# Exploring a minibinder interface on a Butyrivibrio leucine-rich repeat protein

The target is a leucine-rich repeat-containing protein from Butyrivibrio.

Target sequence: MFLYELVKDKKDNHEYIEITGYEGSVTDLVIPDEIDGVKVESIGSHAFSSRDDLKSVQIPETVRILRSYVFHNSRNLKKISLYDSIDDYYDGVVRQCDSLEEVDITINRSWFEVMRNFLSDSDRAIRFVIHDKFAAGNDHDMGKAEGSSIEAMLSFPGYVYDFNENTMARTIQFSIAGAGYAYRECVDRRKIDFRQYDSLFAKAMIDGGTICQDIAIGRLLYPLELEERFRASYAEYVRNNGTDILKRFIDLAAGNTEQLAFLGKLLEKDDKGNDRFSDNDIEKAVEYAATKDNPAVTSLFMEKTRKASVGSEFSFKF

Starting minibinder: NFFLFKMFLNIYSRLADDVPESQMDDLEEFILQKAIQYFKNRGLEFTDDDVEYFRKDMKDFRQ

Here is the predicted structure of the unmutated complex.
């Protein structure tokens, strides 16, 4: 049951709902766009702070105000879906959401403020999936194909900070390690600097880790403003790490329809008709999938990677 | 320096999770003074409005 208050806007006196909490347990929270015919325009301070039960939240386009610490310390919250409708971002909304790994944001007016603020609240690896509400209509795609609405998929590494005080110099040395801070600086209120984002991949590769897989894959699948030199670097990375990538996404697809579909997308040819993975990596991945006893994944590899292979007789004799 | 300013608020929030209420005022002042000193050492401005913002955010945290 939603807890809420009726609020009058100070500027024009229209009434709106501010959500102040939720009574009872909830795992996948869907905030309504109205209550009793009154629009939900705000989420109040601490409304969902320290909620260990939350794993996902959907925030409707009617919300324009996120007050302080809305989701603070909701440590199992993994995904937030929202819009660029947020005009007033107070602070700390996702601070200490240590499991937050994905934000789906629909951009209608090139307003990246909430994205910028979420990045400022988080020192952890986090992915933004950017949707264009009208891109599918402009792309001659009549259906609601999932890939047709996504404009960009941008992963941001975490970073580590150290706090050192040098009493002899009477100074504080504050150091930042890892590429994640530099990646965050690519996002401004009205613009994402994709060239700067792509130029940082060399630094990310020095740090290493699976975040590099997410960065490269996101840019290759959704190459918004991707220069050919960087596309080539990402493609080389994926080919050189193909077995590790495929094994990871086989594991992620276990019992997860959305991840299975994503793995299927990885196995398709790119927009130039080239394979992303070598035959050797595909063979190793199929062997790995077989050890996991996951028929859906095995079937996916058969569907996506075998064509006209004359000697490969998975054919059903009918 | 948007991300730098916010980083000190993140540090406060993490430390505050492990601090009893009786020590929260001391922690707030400690983090604020460290932020002021860090900006000053880098030749960056930390205005009275920035101090008020910092203090308000820390109080909102405790609510």
């Amino acid at each position: 049951m939603f807890l809420y208050e009726l609020v009058k806007d100070k500027k024009d006196n229209h009434e709106y709902i501010e959500i102040t909490g939720y009574e009872g347990s909830v795992t996948d929270l869907v905030i309504p766009d109205e209550i009793d015919g009154v629009k939900v325009e705000s989420i109040g301070s601490h409304a969902f702070s320290s909620r260990d039960d939350l794993k996902s939240v959907q925030i409707p386009e009617t919300v324009r105000i996120l007050r302080s610490y809305v989701f603070h310390n909701s440590r199992n919250l993994k995904k937030i879906s929202l819009y660029d409708s947020i005009d007033d971002y107070y602070d700390g909304v996702v601070r200490q959401c240590d499991s937050l790994e994905e934000v789906d944001i629909t951009i209608n007016r090139s307003w990246f403020e909430v994205m910028r603020n979420f990045l400022s609240d988080s020192d952890r690896a986090i992915r933004f999936v950017i949707h264009d509400k009208f891109a599918a209509g402009n792309d001659h795609d009549m259906g609601k194909a999932e890939g047709s609405s996504i404009e960009a998929m941008l992963s941001f590494p975490g970073y580590v900070y150290d706090f050192n005080e040098n009493t002899m110099a009477r100074t504080i040395q504050f150091s930042i390690a890892g590429a994640g801070y530099a990646y965050r600086e690519c996002v401004d209120r009205r613009k994402i600097d994709f060239r700067q984002y792509d130029s940082l991949f060399a630094k990310a590769m020095i740090d290493g880790g699976t975040i590099c897989q997410d960065i490269a894959i996101g840019r290759l699948l959704y190459p918004l403003e991707l220069e050919e030199r960087f596309r080539a670097s990402y493609a080389e990375y994926v080919r050189n790490n193909g077995t590790d990538i495929l094994k990871r996404f086989i594991d992620l697809a276990a019992g997860n329809t959305e991840q299975l579909a994503f793995l299927g997308k990885l196995l398709e040819k790119d927009d130039k008709g080239n394979d992303r993975f070598s035959d050797n990596d595909i063979e190793k991945a199929v062997e790995y999938a077989a050890t996991k006893d996951n028929p859906a994944v095995t079937s996916l590899f058969m569907e996506k990677t075998r064509k006209a292979s004359v000697g490969s007789e998975f054919s059903f004799k009918f | 320096n948007f991300f730098l300013f916010k980083m000190f608020l993140n540090i406060y929030s993490r430390l505050a999770d492990d601090v009893p209420e009786s020590q929260m005022d001391d922690l707030e002042e400690f983090i604020l003074q460290k932020a002021i000193q860090y900006f000053k050492n880098r030749g960056l401005e930390f205005t009275d409005d920035d101090v008020e913002y910092f203090r308000k955010d820390m109080k909102d945290f405790r609510q």

Every structure and every effect on binding described here is computed, not measured.

## Helix 1 and the edges of the interface

Problem: The parent, meaning the best design so far, begins as the starting minibinder. Its Phe3, in helix 1, rests against target Leu119, Ser120, Tyr181, Arg184 and Glu185. Does F3Q bring stronger predicted binding?

Solution: No; predicted binding matches the parent's, so Phe3 stays. Gln3 still reaches target Ser120, Tyr181 and Arg184, which suggests that an aromatic ring is not essential here.

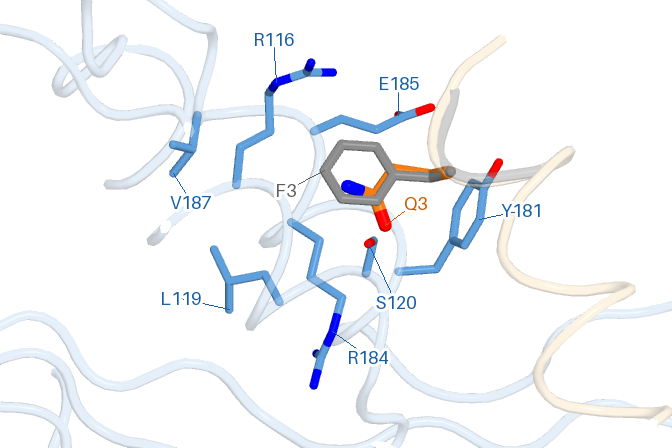
F3Q, with the old side chain in gray, the new one in orange and target residues, including Ser120, Tyr181 and Arg184, in blue. Here and below, any dashes link polar atoms that lie close in one sampled model; only those that persist from model to model count as bonds in the text.

Problem: Binder Asn41, in helix 2, makes no lasting contact with the target. Should the N41G variant bind worse than the parent?

Solution: No, it should bind about the same, and the parent stands. Gly41 also has no steady partner, so there is probably little to lose.

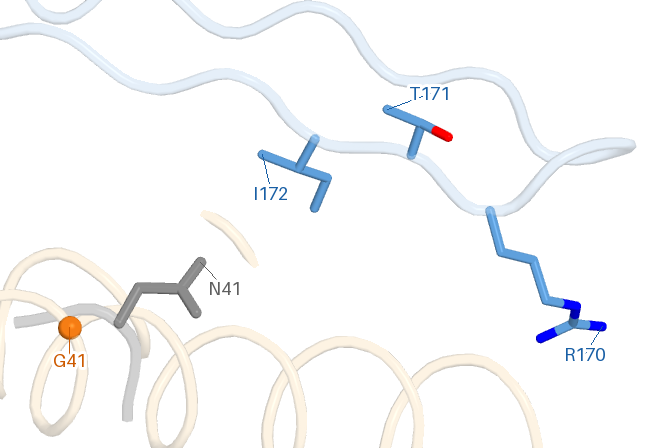
N41G, shown with target Arg170, Thr171 and Ile172.

Problem: Gln63, at the binder's C terminus, only grazes target His46. The claim is that the Q63M variant and the parent bind about equally. True or false?

Solution: True in the prediction, so Gln63 stays. Methionine brushes target His46 just as lightly, probably too lightly for its chemistry to matter.

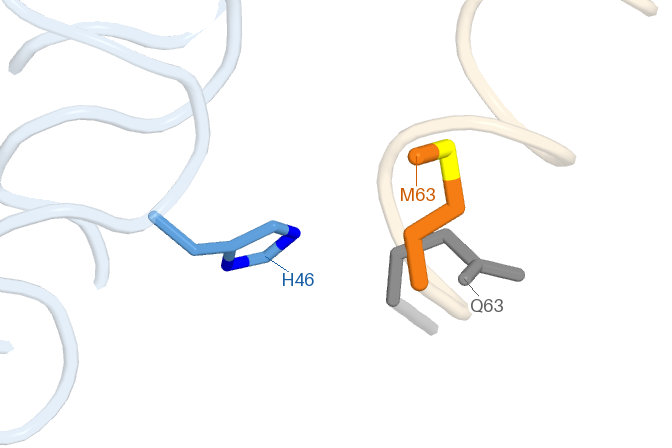
Q63M beside target His46.

## The polar patch around target Arg95 and Asp121

Problem: Binder Asn10, in helix 1, lies against target Arg95 and Asp121, and hydrogen-bonds to Arg95 and the backbone of Ser120. Is N10E harmful or helpful to the complex?

Solution: It is predicted to be harmful and is dropped. Glu10 touches target Arg95 and Tyr161, but loses the hydrogen bonds and puts a negative charge near target Asp123. Repulsion from this acidic stretch is a likely cost.

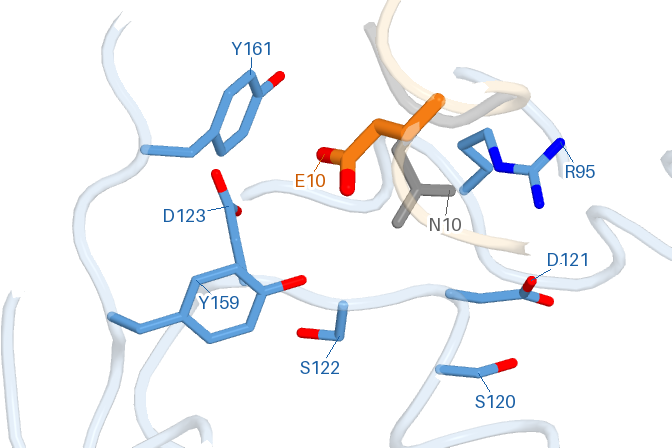
N10E among target Arg95, Asp121, Asp123 and Tyr161.

Problem: N10K gives the same binder position, beside target Arg95, Ser120 and Asp121, a positive charge. Does it improve binding?

Solution: No, the prediction is roughly neutral, and Asn10 stays. Lys10 meets target Arg95, Asp121 and Tyr161 and hydrogen-bonds to Tyr159. Both lysine and glutamate give up the original hydrogen bonds, as well as the salt bridge from binder Arg14 to target Asp98. That points to negative charge as glutamate's particular problem, though lysine's new hydrogen bond may also compensate.

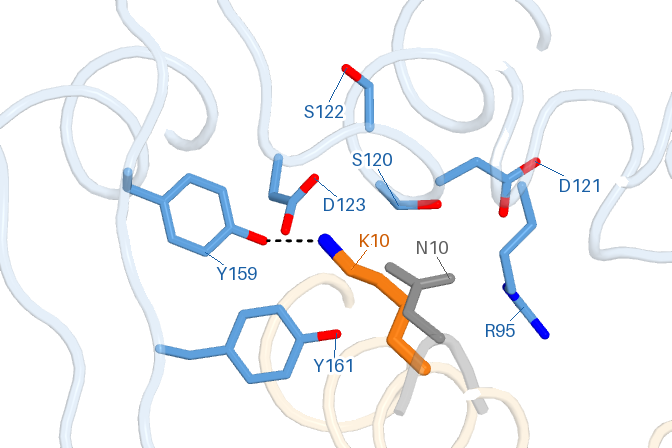
N10K with target Arg95, Asp121, Tyr159 and Tyr161.

Problem: N10Q lengthens by one carbon the binder side chain that bonds to target Arg95 and Ser120. Should we expect it to leave binding intact, or change it?

Solution: Binding is expected to stay intact, and the parent is unchanged. Gln10 keeps the bond to the target's Ser120 backbone and trades the one to Arg95 for one to Tyr159. Glutamine is about the size of glutamate, so length alone is unlikely to explain the N10E result.

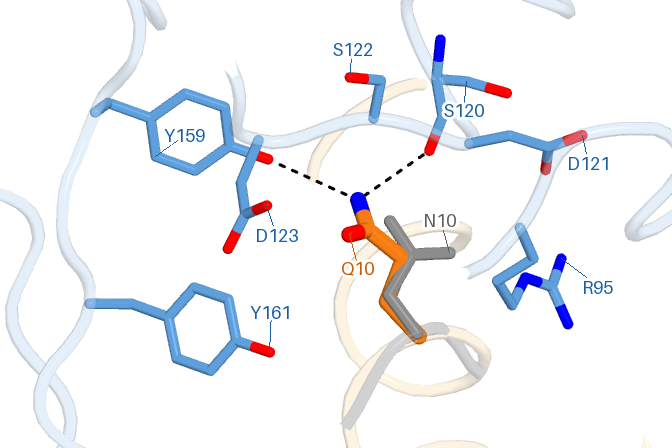
N10Q near target Arg95, Ser120, Asp121 and Tyr159.

## The target's nonpolar strands and Tyr181

Problem: Binder Tyr38, in helix 2, leans on Ile172 and Phe174 in a target strand. Does Y38L bring stronger binding than the parent's?

Solution: No; modelled binding matches the parent's, and Tyr38 stays. Leu38 loses target Ile172 but still touches Phe174, so a smaller nonpolar side chain seems sufficient.

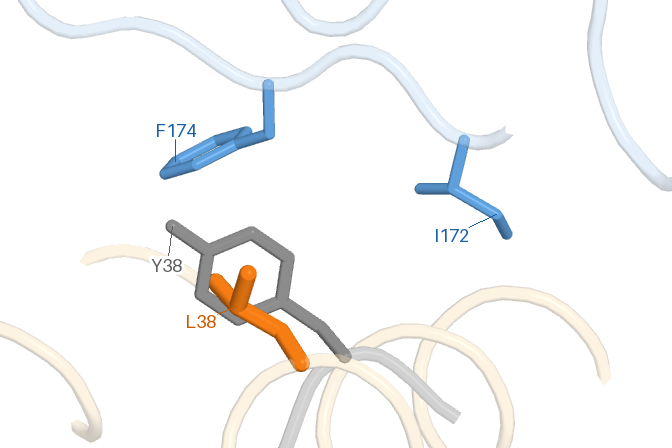
Y38L opposite target Ile172 and Phe174.

Problem: One helical turn away, binder Lys34 lies across target Phe163 and Ile172. Should the K34L variant bind worse than the parent?

Solution: No, it is predicted to bind better, and it becomes the parent. Leu34 touches target Ile172 but not Phe163, and binder Met7 loses contact with target Tyr161, so added contacts do not explain the gain. A plausible reason is that leucine suits this greasy surface, whereas a charged lysine pays a price for being partly shielded from water.

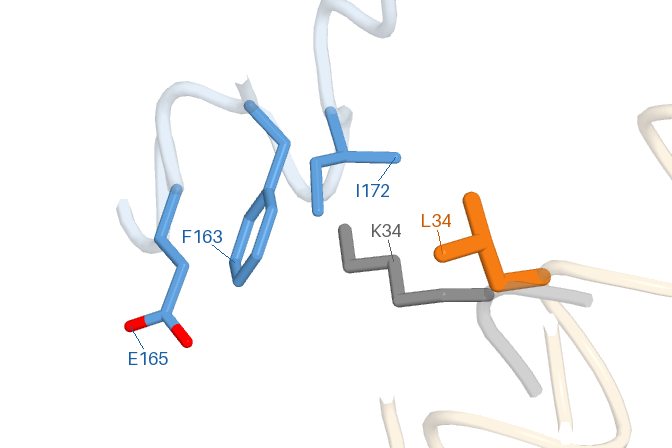
K34L with target Phe163, Glu165 and Ile172.

Problem: Binder Phe3 sits among target Leu119, Ser120, Tyr181, Arg184 and Glu185. The claim is that the F3P variant and the parent bind about equally. True or false?

Solution: False; the variant is predicted to bind worse and is set aside. Pro3 reaches only target Tyr181. Since glutamine is tolerated here, the likely trouble is proline's short reach or its constrained backbone, more than the loss of aromatic character.

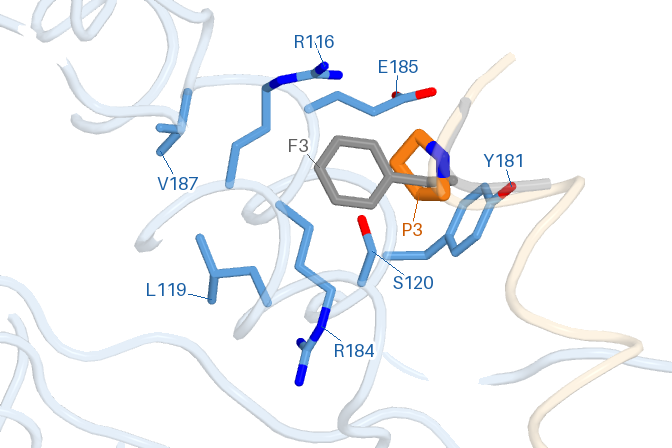
F3P, shown with target Leu119, Ser120, Tyr181, Arg184 and Glu185.

## The target loops around Tyr69 and His72

Problem: Binder Ser13, in helix 1, touches target Arg95 and hydrogen-bonds to it. Is S13T harmful or helpful to the complex?

Solution: Helpful, by the prediction, and S13T joins K34L in the parent. Thr13 contacts target Tyr69 as well as Arg95, and its hydrogen bond goes to Gln96. The added methyl group may fill a small gap while the hydroxyl remains available for bonding.

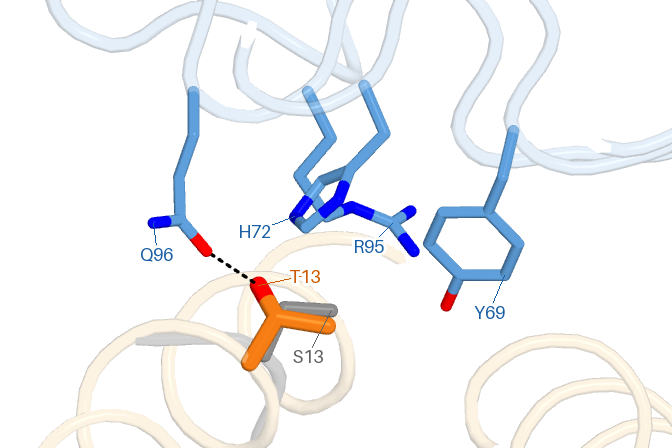
S13T among target Tyr69, His72, Arg95 and Gln96.

Problem: Binder Phe61, in helix 3, rests on target Tyr69 and His72 and makes a backbone hydrogen bond to His46. Does F61S improve binding?

Solution: No, the computed effect is roughly neutral, so Phe61 stays. Ser61 retains only target Tyr69, but binder Thr13 now reaches target His72, which may offset the missing ring.

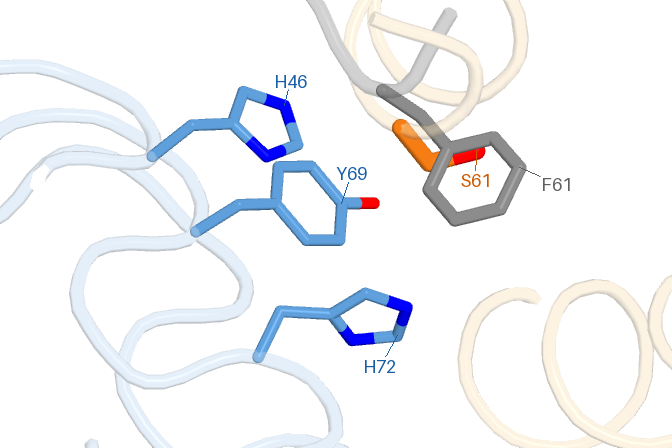
F61S beside target His46, Tyr69 and His72.

## Along the length of helix 1

Problem: In the current parent, Phe3 contacts target Arg116, Leu119, Ser120, Tyr181, Arg184 and Glu185. Should we expect F3W to leave binding intact, or change it?

Solution: It leaves predicted binding intact, and Phe3 is retained. Trp3 meets the same target residues, so the site appears to have room for a larger ring without rewarding it.

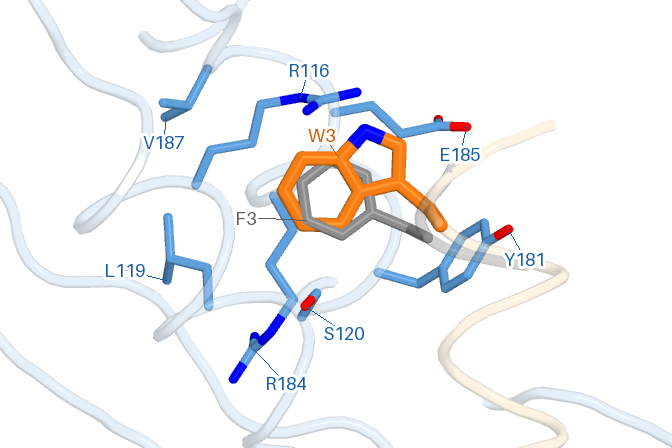
F3W with target Arg116, Leu119, Ser120, Tyr181, Arg184 and Glu185.

Problem: Binder Met7 nestles among target Tyr159, Phe174, Ile176 and Tyr181. Does M7P bring stronger binding than the parent's?

Solution: No, predicted binding weakens, and Met7 stays. Pro7 keeps those target contacts except Tyr181. Nearby, binder Phe3 loses target Leu119, and binder Lys6 loses its hydrogen bond to target Asn117. Proline cannot donate a backbone hydrogen bond, so it probably distorts the helix that positions these side chains.

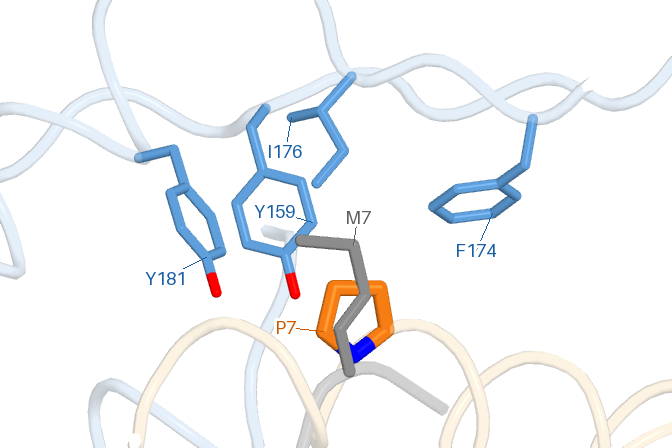
M7P among target Tyr159, Phe174, Ile176 and Tyr181.

Problem: Binder Thr13 touches target Tyr69 and Arg95 and hydrogen-bonds to Gln96. Should the T13Y variant bind worse than the parent?

Solution: Yes, it is predicted to bind worse, and Thr13 stays. Tyr13 hydrogen-bonds to target Tyr69 and lies against His72 and Arg95, but both it and binder Arg14 lose hold of target Gln96. The ring may be too bulky for a place that accommodates serine and threonine.

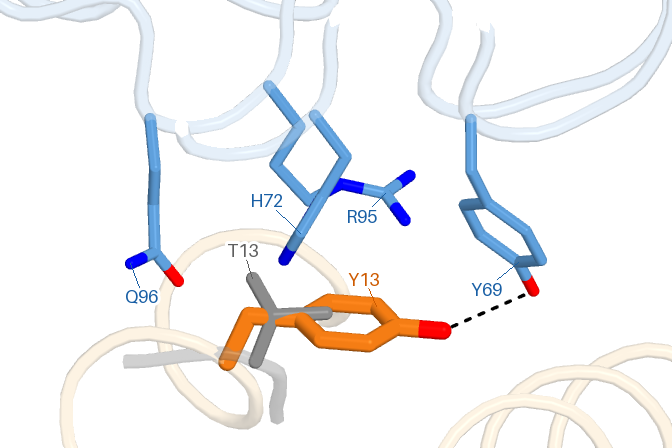
T13Y, shown with target Tyr69, His72, Arg95 and Gln96.

Problem: Binder Asp17 hydrogen-bonds to target Gln96. The claim is that the D17S variant and the parent bind about equally. True or false?

Solution: True, as modelled, and the parent stands. Ser17 has no persistent target contact. The lost bond is probably worth little, as is common where water can stand in for a polar partner.

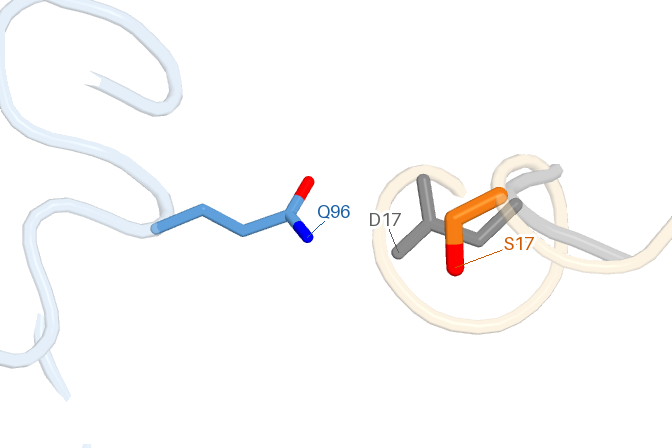
D17S near target Gln96.

Problem: Binder Leu9 makes only glancing contact with target Asp91 and Arg95. Is L9A harmful or helpful to the complex?

Solution: It is predicted to be helpful, and L9A is carried forward with K34L and S13T. Ala9 merely skims target Arg95. Elsewhere, binder Leu34 gains target Phe174, and binder Tyr53 gains a hydrogen bond to target Asp91. There are losses too, including binder Lys6's bond to target Asn117 and binder Thr13's contact with target Arg95. A small, helix-friendly alanine may let the helices settle differently, but the contacts offer no clear explanation.

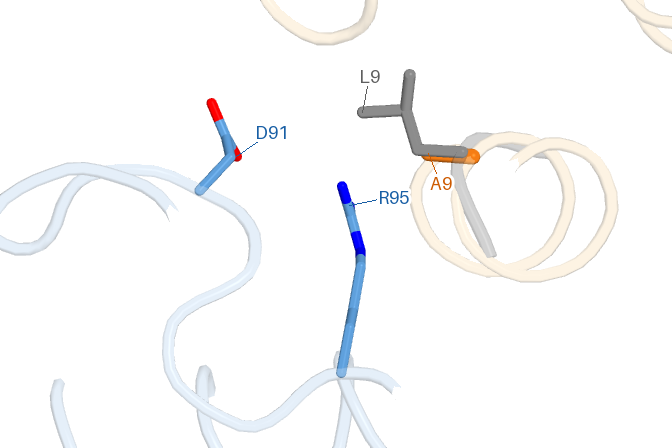
L9A beside target Asp91 and Arg95.

Problem: Binder Phe8 sits against target Phe174. Does F8I improve binding?

Solution: No, it makes predicted binding worse, so Phe8 stays. Ile8 still touches target Phe174, and binder Met7 gains target Tyr161, so the contacts do not explain the result. A beta-branched side chain may fit the helix or the neighboring ring less well.

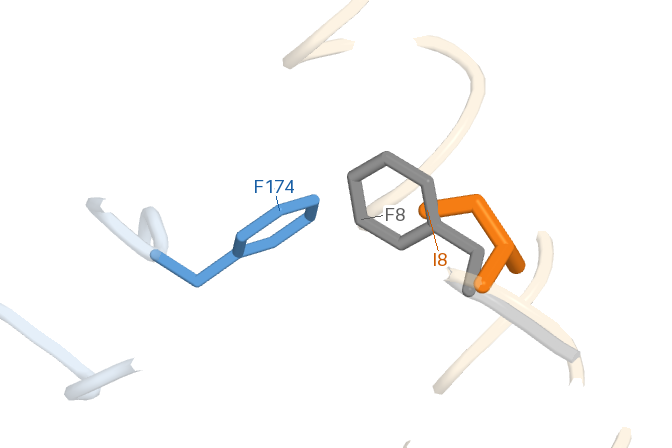
F8I opposite target Phe174.

## The whole interface

The best design carries the substitutions L9A, S13T and K34L. It is predicted to bind far better than the starting design, and its interface is modelled with confidence.

Final sequence: NFFLFKMFANIYTRLADDVPESQMDDLEEFILQLAIQYFKNRGLEFTDDDVEYFRKDMKDFRQ

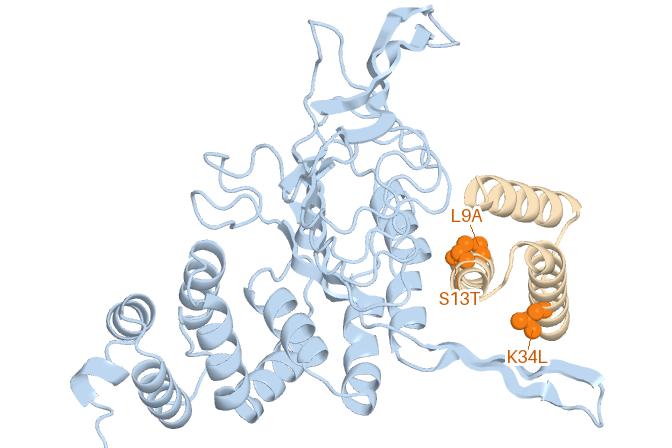
The final complex, with the target in pale blue, the binder in pale orange and the side chains changed by L9A, S13T and K34L as orange spheres.

The predictions favor a binder whose helix 1 carries most of the interface. Its Met7, Phe8 and Ile11, joined by Phe30, Leu34 and Tyr38 from helix 2, cover the target's nonpolar surface around Tyr161, Ile172 and Phe174. Leucine is preferred to lysine at binder position 34, and phenylalanine to isoleucine at 8, while 38 accepts tyrosine or leucine. Position 3 seems to need enough reach to meet target Ser120 and Arg184, which phenylalanine, tryptophan and glutamine all have.

At the target's polar loops, the predictions favor a hydrogen-bond donor at binder position 10 (asparagine, glutamine or lysine), threonine at 13, and alanine over leucine at 9. Binder Lys6, Arg14 and Asp57 form modelled salt bridges with target Asp91, the Asp98 and Asp123 pair, and Arg95, respectively, though no trial tests them. The substitutions tried at binder positions 17, 41, 61 and 63 make little difference. The predicted liabilities to avoid are proline at 3 or 7, isoleucine at 8, a negative charge at 10 and a bulky ring at 13.